# Reading a DUF433 surface through one binder's edits

## The surface

The target is a DUF433 domain-containing protein from bacteria. The binder, a minibinder of 89 residues, covers a surface built mostly from helices, with a strand edge and some loops alongside. Much of that surface is positively charged, with small nonpolar patches in between. Every structure here is computed, and every effect on binding comes from how a structure prediction model scores the interface, not from a measurement.

Target sequence: MAPYVERNTQGTLVVAGSRVSVGSVVRAFWTGETPETICQAFPALSLEQVYGAIAYYLAHRPEVDAEIATYDTEVTRLREAARMRNADLRSRLTAAQPARP

Starting binder sequence: GLPFADDFESPEEVVRLVRSYKRVYGDALRITLDIIEEDGEYNVLLEFENLETGEVHVRVFRVSKEFAKEVLEKLSKRFELEDVQPFSQ

Predicted starting complex, target first:
């Protein structure tokens, strides 16, 4: 045994024994961060776990890339919903303040 | 839903996460917090931008209203947050 990656109860690829998604580690890896820097940014992970997640990614790129794309789509939807709510709130606050002579 | 969300057990775990990003990126870190309610649950979006490189990490989790309020309170007290009113009244 000794997988570095597992799926949690929601079906997300996570670093085994942690709550950190493989996609989060891979995204940092894509930007050129060293495994040591990644480890510092993800305090729940050991350096071994970070290297293991990267190795898994390199061996299973299509699976991990697809999961990251799905995650990004959902994040984009949530961010747009947040932007629309904030724009609506700002509009109502502006309309409620009468002009000064 | 959001099947890829992080699974935090407490608001304190979220504070520790933010501190780890702050330790790594220092003064170059920009933090954005958004909270979106869906079907009685709250999606908390934390965006960590490294202003030196332009790199962005997004962490998302789904929690109760009270958990989200506590996260907002604890983070607002300890860190400068870039964004608008997640719990607009």

Three neighborhoods matter on the target. The first is R19 with the nearby strand and loop residues N8, Q10 and T12. In the starting model, binder residues D7, E9 and E13 gather around R19, and the backbone of F4 hydrogen-bonds to T12. The second is the groove lined by S24, A28, T31, E33, Q40, A41 and F42. It meets the binder's first helix, through S20, V24 and Y25, and its third strand, through E55, H57 and R59. The third is the long helix running from T70 to N86, which carries Y71, E74, V75, R77, L78, R79 and A82. The binder's strands lie across it.

Two spots look uneasy at the start: binder E38 sits near target E74, and binder E55 near target E33, each a pair of like charges.

In each trial below, a candidate is compared with the parent, meaning the best design so far.

## 1. E9D/R59K

Q: Is the E9D/R59K candidate, with one edit in the N-terminal loop and one on strand 3, an improvement over the parent for binding the target?

A: No, it's predicted to be on par, so the starting design remains the parent. D9 still rests against target R19 and keeps the salt bridge that E9 made. K59 only grazes S24 and F42, where R59 had settled on F42. The backbone hydrogen bond from D7 to R19 also disappears. Both edits preserve charge, which may be why so little changes overall.

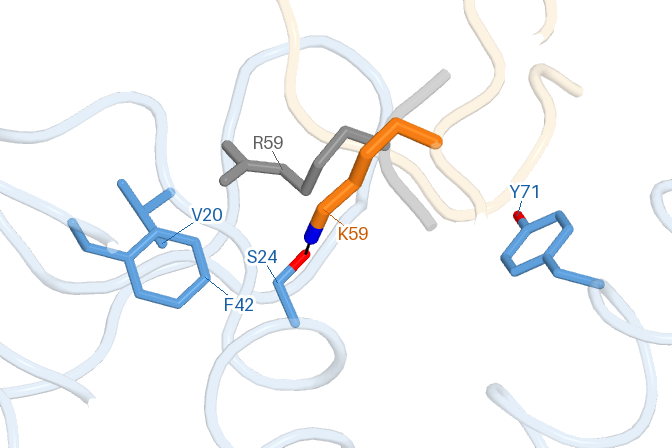
R59K on strand 3, with the old side chain gray, the new one orange and target residues S24, F42 and Y71 among those in blue. Each close-up shows one of several predicted models, with close polar atoms joined by dashes; the text counts only contacts that most of the models share.

## 2. F4P/R59K/V60I

Q: Comparing with the parent, could you tell me whether the F4P/R59K/V60I candidate improves binding to the target?

A: Yes, binding is predicted to improve, and all three edits carry forward. P4, in the N-terminal loop, gives up the backbone hydrogen bond to T12 but now rests on T12, E67 and T70. On strand 3, V60 had only skimmed Y71, V75 and L78. I60 sits firmly against them and E74, and its backbone hydrogen-bonds to Y71. K59 just touches Y71. The whole pose shifts, and D6 gains a hydrogen bond to Y71, so no single edit can claim the credit. Isoleucine's extra nonpolar bulk plausibly helps fill the space by V75 and L78.

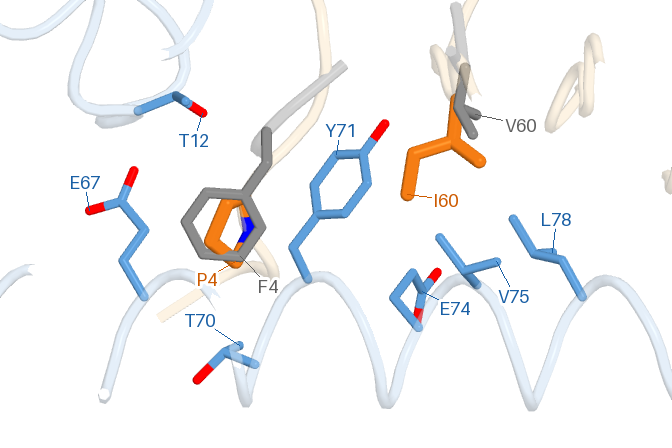
F4P and V60I beside target residues T12, T70, Y71, V75 and L78.

## 3. E9Y/E13K

Q: I'm deciding whether to order the E9Y/E13K candidate. Does it bind the target better or worse than the parent?

A: Worse; predicted binding drops by a large margin, and the parent stays. In the parent, E9 in the loop and E13 on helix 1 both rest against target R19 and form salt bridges with it. The candidate has no binding pose reliable enough to read new contacts from. A likely factor is charge: two acids facing an arginine become a neutral tyrosine and a lysine that would repel it. The two edits were not separated, so their shares are unknown.

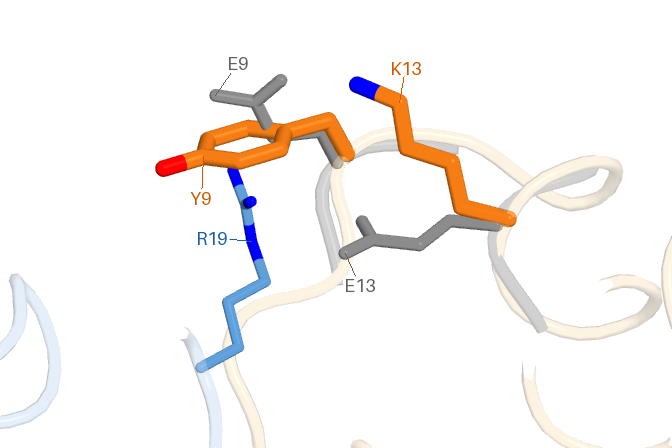
E9Y and E13K laid onto the parent's pose, near target residue R19.

## 4. D7Q/V24L/V58P

Q: Sorry to bother you, but is D7Q/V24L/V58P a favorable change for binding the target?

A: Yes, it's predicted to be favorable, and these three edits join the parent. In the N-terminal loop, Q7 keeps D7's hydrogen bond to T9 and adds contact with N8 and Q10, while the backbone bond to R19 goes. On helix 1, V24 had only brushed Q40; L24 reaches E33 and A41. On strand 3, P58 keeps V58's backbone hydrogen bond to Y71 and its contact with V75, and also meets R27 and Y71. The larger nonpolar side chain at position 24 probably fills its groove better, but the three edits came as a set.

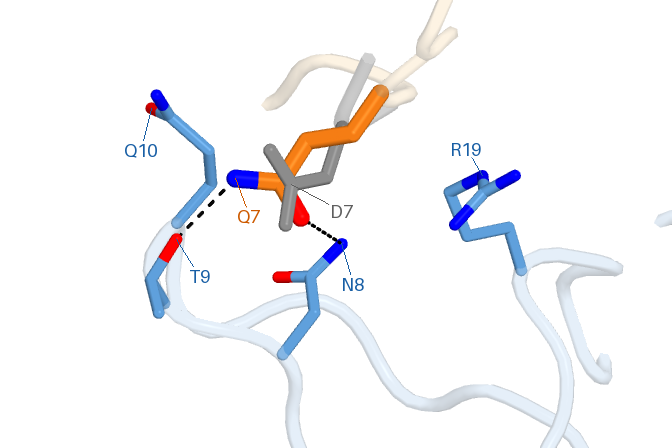
D7Q beside target residues N8, T9, Q10 and R19.

## 5. E55A/S88L

Q: Tag the E55A/S88L candidate with one of: better, worse, tie.

A: Better, by prediction, and both edits carry forward. E55 sits on strand 3 against target T31, and the much smaller A55 still rests there. Position 88, in the C-terminal loop, has no steady target contact before or after. The backbone hydrogen bond from A5 to T12 is lost. The contact list alone doesn't explain the gain. One possible reason is that removing a negative charge near target E33 eases the local electrostatics.

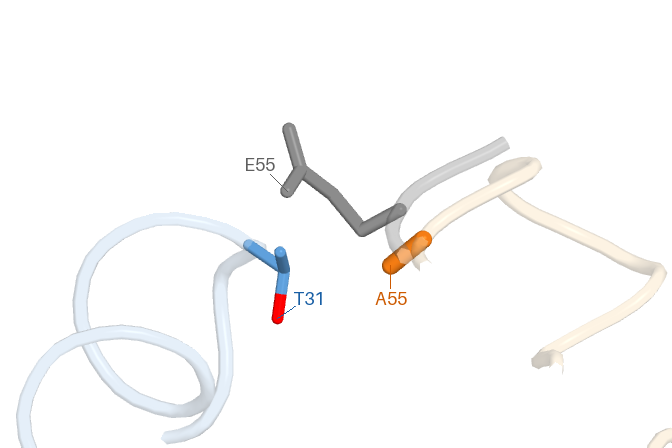
E55A beside target residue T31.

## 6. L17I/Y25E/I60M

Q: Is the L17I/Y25E/I60M candidate an improvement over the parent for binding the target?

A: No, it's predicted to be on par, and the parent stays. On helix 1, L17 had grazed F42 and I17 has no steady contact. Y25 had lightly touched T31 and E33, whereas E25 places a negative charge near E33's own. On strand 3, M60 keeps everything I60 had: Y71, E74, V75, L78 and the backbone hydrogen bond to Y71. That preserved contact may help hold the result level, since methionine is also long and nonpolar.

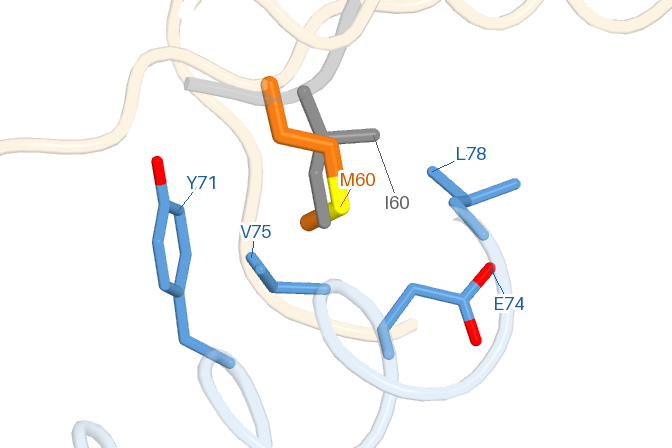
I60M beside target residues Y71, E74, V75 and L78.

## 7. R23Y/F87Y

Q: Comparing with the parent, could you tell me whether the R23Y/F87Y candidate improves binding to the target?

A: No, binding is predicted to be on a par, so neither edit is kept. On helix 1, R23 had skimmed Q40, A41 and P43. Y23 sits more firmly on Q40 and A41 and hydrogen-bonds to Q40. In the C-terminal loop, F87 had no steady contact, while Y87 rests on L89 and L93. These look like gains, yet the prediction doesn't reward them, and the contacts don't say why.

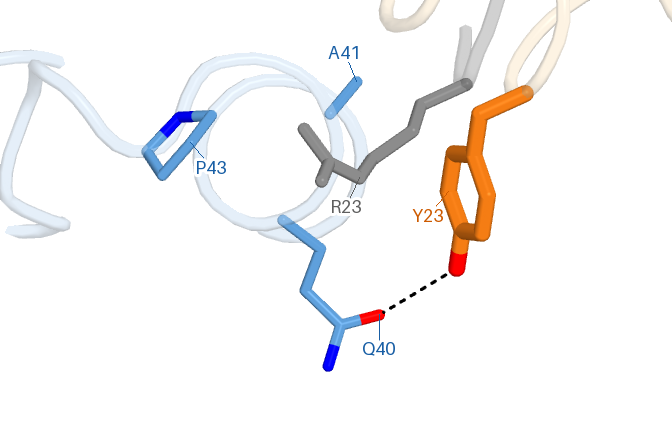
R23Y beside target residues Q40, A41 and P43.

## 8. L24R/E37I/R62L

Q: I'm deciding whether to order the L24R/E37I/R62L candidate. Does it bind the target better or worse than the parent?

A: Worse; predicted binding drops, and the parent stays. On helix 1, L24 had rested on E33, T37 and A41, but R24 keeps only A41. E37, on strand 1, had lightly touched R85, and I37 has no steady contact. R62, on strand 3, had a salt bridge with E74 while sitting near the like-charged R77; L62 has neither. The pose shifts too, so blame can't be divided. Losing the charge that paired with E74 is one plausible cost.

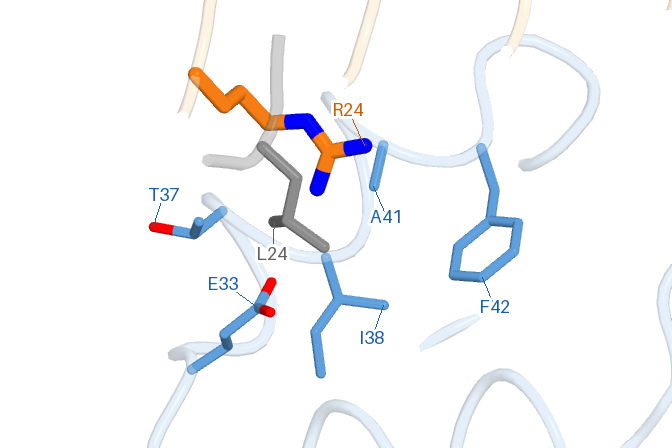
L24R beside target residues E33, T37, A41 and F42.

## 9. E13Y/A55G/K59R

Q: Sorry to bother you, but is E13Y/A55G/K59R a favorable change for binding the target?

A: No, it's predicted to be unfavorable, and the parent stays. On helix 1, E13's salt bridge with R19 is replaced by Y13 lightly touching V20 and A44. On strand 3, A55's contact with T31 thins to a graze with G55. K59 had hydrogen-bonded to S24, and R59 instead rests on F42. The pose shifts, and H57 trades R27 for T31. The missing negative charge at position 13 is a reasonable suspect, though not an isolated one.

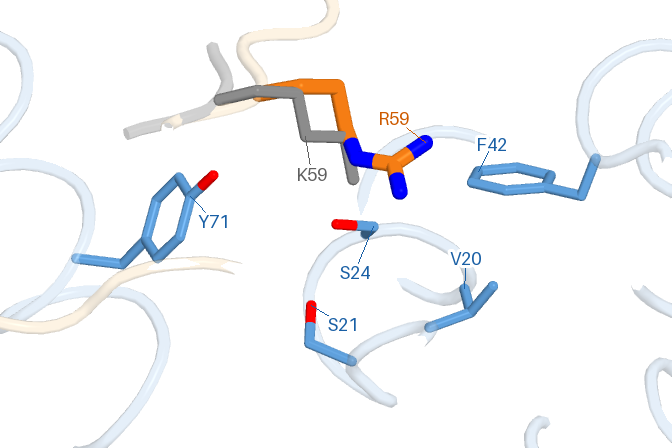
K59R beside target residues S24, F42 and Y71.

## 10. E9I/A55L/P58L

Q: Tag the E9I/A55L/P58L candidate with one of: better, worse, tie.

A: Worse, and by a large margin in the prediction, so the parent stays. The parent has E9 against R19, A55 against T31, and P58 against R27, Y71 and V75 with a backbone hydrogen bond to Y71. The candidate has no trustworthy pose, so nothing reliable can be said about what replaces those contacts. Leucine is much bulkier than alanine, and crowding at position 55 may contribute, but three edits changed at once.

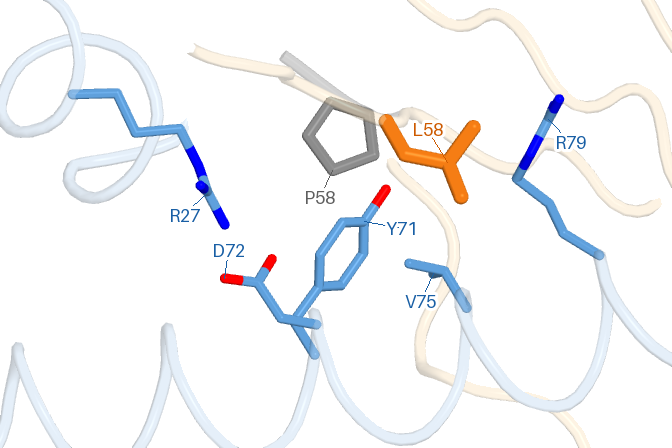
P58L beside target residues R27, Y71, V75 and R79.

## 11. P4K/E13W/A55V

Q: Is the P4K/E13W/A55V candidate an improvement over the parent for binding the target?

A: No, it's predicted to be a step backward, and the parent stays. In the loop, P4 had rested on T70, Y71 and E74; K4 has no steady contact. On helix 1, W13 still lies against R19 but can't form E13's salt bridge. V55 keeps the contact with T31. The pose shifts, binder R16 ends up near the like-charged R19, and P58 loses its backbone hydrogen bond to Y71. With an acid gone, the area around R19 is probably less well balanced in charge.

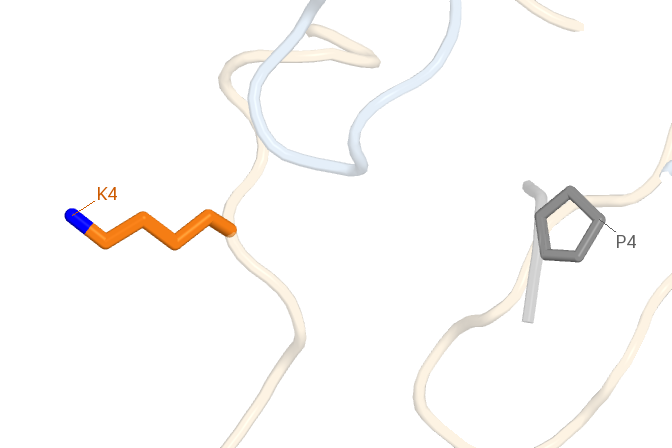
P4K, with the old binder laid onto the new pose; no target residue is close enough to be drawn.

## 12. N43L/I60Y/R62Q

Q: Comparing with the parent, could you tell me whether the N43L/I60Y/R62Q candidate improves binding to the target?

A: No, binding is predicted to decline, and the parent stays. On strand 2, N43 had rested on L78, which L43 only grazes. On strand 3, Y60 retains I60's listed contacts with Y71, E74, V75 and L78, including the backbone hydrogen bond. Q62 has no steady contact, so R62's salt bridge with E74 is gone. P4 also loses Y71 and E74. Glutamine carries no charge to pair with E74, which may be part of the decline.

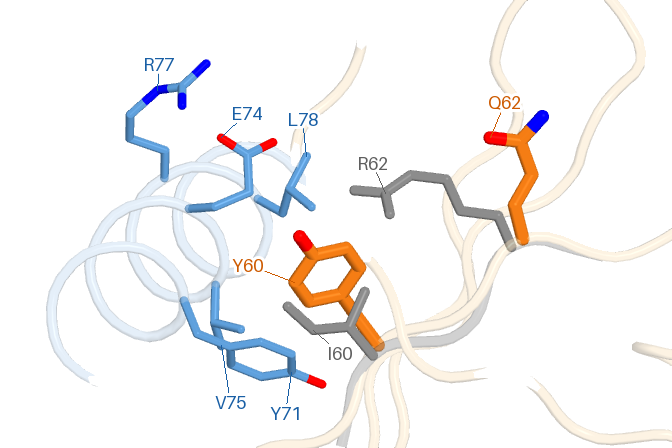
I60Y and R62Q beside target residues Y71, E74, V75, R77 and L78.

## 13. D6V/Q7N/K59T

Q: I'm deciding whether to order the D6V/Q7N/K59T candidate. Does it bind the target better or worse than the parent?

A: Worse; predicted binding drops, and the parent stays. In the N-terminal loop, D6 had rested on Y71 and hydrogen-bonded to it, but V6 only grazes R19. Q7 had bonded to N8 and T9 and lain against Q10; N7 offers just a backbone hydrogen bond to R19. On strand 3, K59's hydrogen bond to S24 gives way to T59 lightly touching Y71. Valine's side chain can't hydrogen-bond, so the D6V edit probably hurts, but the others lose contacts as well.

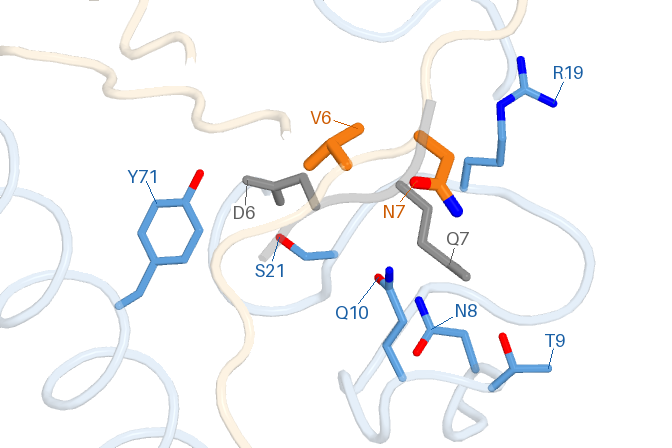
D6V and Q7N beside target residues N8, T9, Q10, R19 and Y71.

## 14. Y25L/I36M/E38M

Q: Sorry to bother you, but is Y25L/I36M/E38M a favorable change for binding the target?

A: Neutral, by prediction: neither favorable nor harmful, so the parent stays. On helix 1, Y25's light touch on T31 and E33 shrinks to L25 grazing E33. On strand 1, M36 keeps L78 and A82 but loses A81. E38 had a salt bridge with R77, and the uncharged M38 only skims R77 and L78. The contacts don't explain why losing that bridge costs so little here.

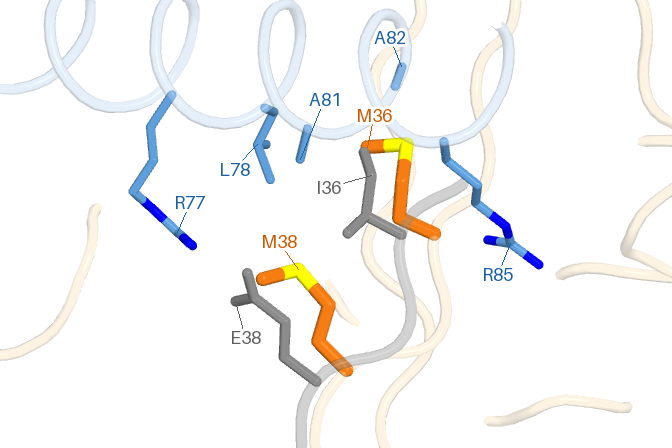
I36M and E38M beside target residues R77, L78, A81 and A82.

## 15. P4R/V56W

Q: Tag the P4R/V56W candidate with one of: better, worse, tie.

A: Tie, by prediction, and the parent stays. In the loop, R4 leaves T70, Y71 and E74 for E67, and lands near target R7, a like charge. On strand 3, V56 had grazed R27 and R79, while W56 rests on R27, D72 and V75. Nearby, D34 gains a salt bridge with R83, and I36 and L45 lose L78. Tryptophan's large aromatic surface may be offsetting what is lost at position 4.

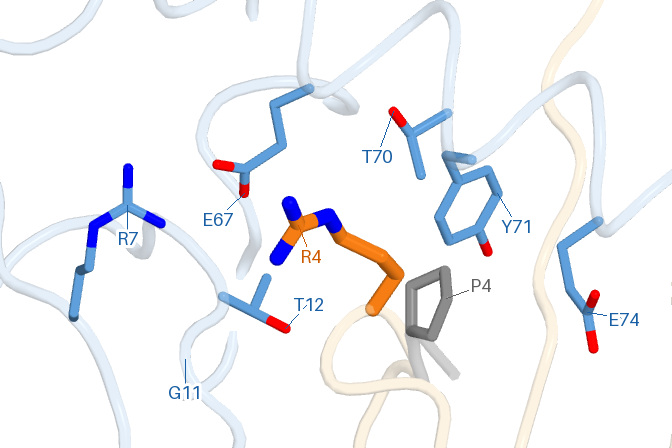
P4R beside target residues R7, E67, T70, Y71 and E74.

## 16. Q7N/P58Y

Q: Is the Q7N/P58Y candidate an improvement over the parent for binding the target?

A: No, it's predicted to be a step backward, and the parent stays. In the loop, Q7's hydrogen bonds to N8 and T9 and its contact with Q10 vanish, and N7 rests on R19 instead. On strand 3, Y58 keeps the backbone hydrogen bond to Y71 and the contact with V75, loses R27, and gains a hydrogen bond to R79. Meanwhile E47's salt bridge with R79 is lost. Asparagine is shorter than glutamine, so it may not reach the same partners.

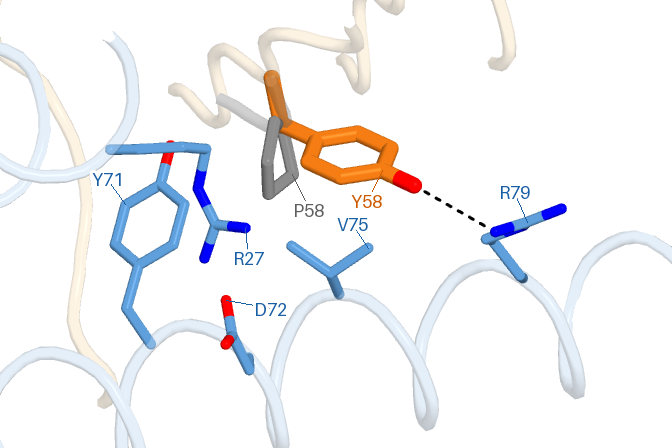
P58Y beside target residues R27, Y71, V75 and R79.

## 17. P4Q/I36V

Q: Comparing with the parent, could you tell me whether the P4Q/I36V candidate improves binding to the target?

A: No, binding is predicted to decline, and the parent stays. Q4 swaps P4's contacts with T70, Y71 and E74 for Q10, resting on it and hydrogen-bonding to its backbone. On strand 1, V36 keeps all of I36's contacts: L78, A81 and A82. Since only the loop contacts change, the switch from nonpolar proline to polar glutamine is the likelier cause, though the pair was not split.

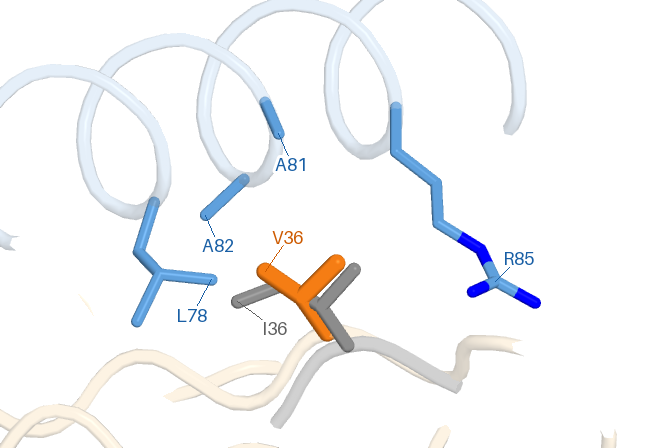
I36V beside target residues L78, A81 and A82.

## 18. D34E/I36V/V56Y

Q: I'm deciding whether to order the D34E/I36V/V56Y candidate. Does it bind the target better or worse than the parent?

A: Neither; it's predicted to be about the same, so the parent stays. On strand 1, E34 rests on A82 just as D34 did, and V36 keeps A81 and A82 but loses L78. On strand 3, V56 had grazed R27 and R79, and Y56 hydrogen-bonds to R79. Two of the edits are conservative in charge or polarity, which may explain the small effect.

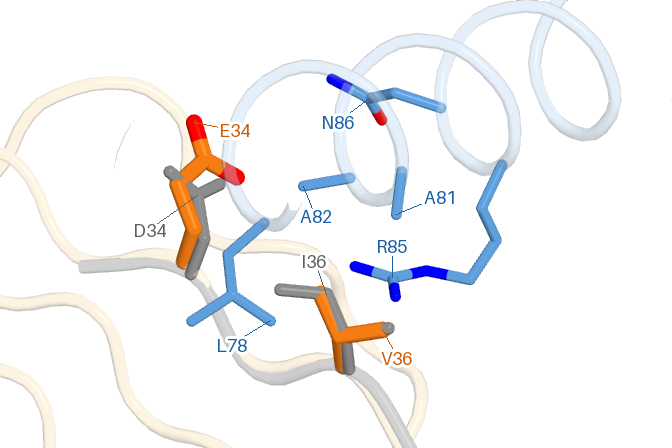
D34E and I36V beside target residues L78, A81 and A82.

## 19. Y21F/E37P/L72W

Q: Sorry to bother you, but is Y21F/E37P/L72W a favorable change for binding the target?

A: Yes, it's predicted to be favorable, and all three edits carry forward. On helix 1, Y21 had rested on F42; F21 covers both F42 and A41. On strand 1, E37 had grazed R85, while P37 sits firmly against it. Position 72, on helix 2, has no steady target contact either way. E9 and H57 each lose a contact, with R19 and R27. Dropping tyrosine's hydroxyl may suit the nonpolar spot by A41 and F42, but the gain belongs to the set.

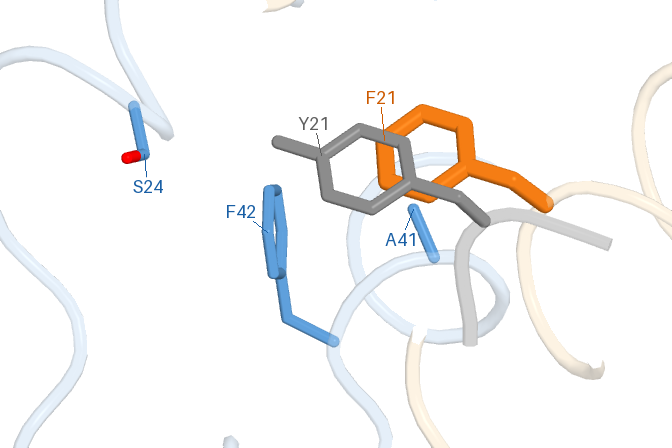
Y21F beside target residues S24, A41 and F42.

## The best design

This last candidate is the overall best, and it is predicted to bind far better than the starting design. It carries F4P, D7Q, Y21F, V24L, E37P, E55A, V58P, R59K, V60I, L72W and S88L.

Final binder sequence: GLPPADQFESPEEVVRLVRSFKRLYGDALRITLDIIPEDGEYNVLLEFENLETGAVHPKIFRVSKEFAKEVWEKLSKRFELEDVQPFLQ

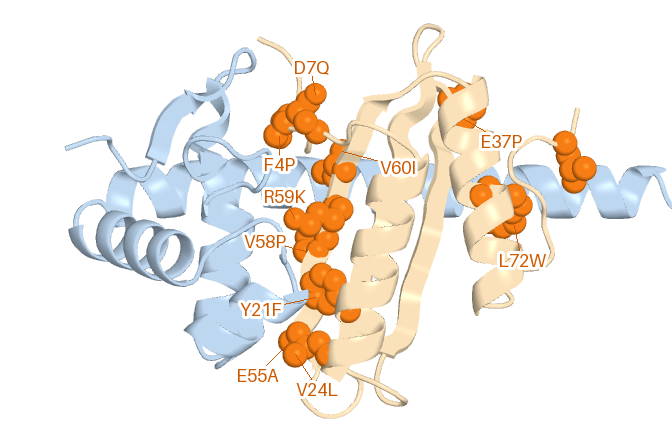
The final complex, with the target pale blue, the binder pale orange and the side chains that differ from the start as orange spheres.

## What this target wants from a binder

Around target R19, the predictions favor acids. E9 and E13 both form salt bridges with it in the final model. Aspartate at position 9 comes out level, while every candidate that removes the acid at either position falls, always alongside other edits. Next door, the predictions favor glutamine at position 7, since asparagine appears only in two declining candidates, and D6, which hydrogen-bonds to Y71.

Along the helix from T70 to L78, they favor nonpolar side chains. Proline at position 4 belongs to the best design; lysine and glutamine there accompany declines, and arginine only a tie. Isoleucine at position 60 does well, and methionine looks tolerable. Proline at position 58 outlasts leucine and tyrosine. R62 is worth keeping for its pairing with E74, as both candidates that lose it decline.

In the groove by T31, A41 and F42, the predictions favor leucine at 24, phenylalanine at 21 and a small alanine at 55. Glycine, valine and leucine at 55 all appear in declining candidates. Lysine at 59 can hydrogen-bond to S24.

Some positions look forgiving: 25, 34, 36 and 56 accept changes without clear predicted cost. So does E38, despite its salt bridge with R77.

The things to avoid, then, are positive or neutral replacements for the acids facing R19, a charged side chain at position 24, and extra bulk at position 55. Nearly all of this rests on edits made together, so each is a lead to test singly, not a settled rule.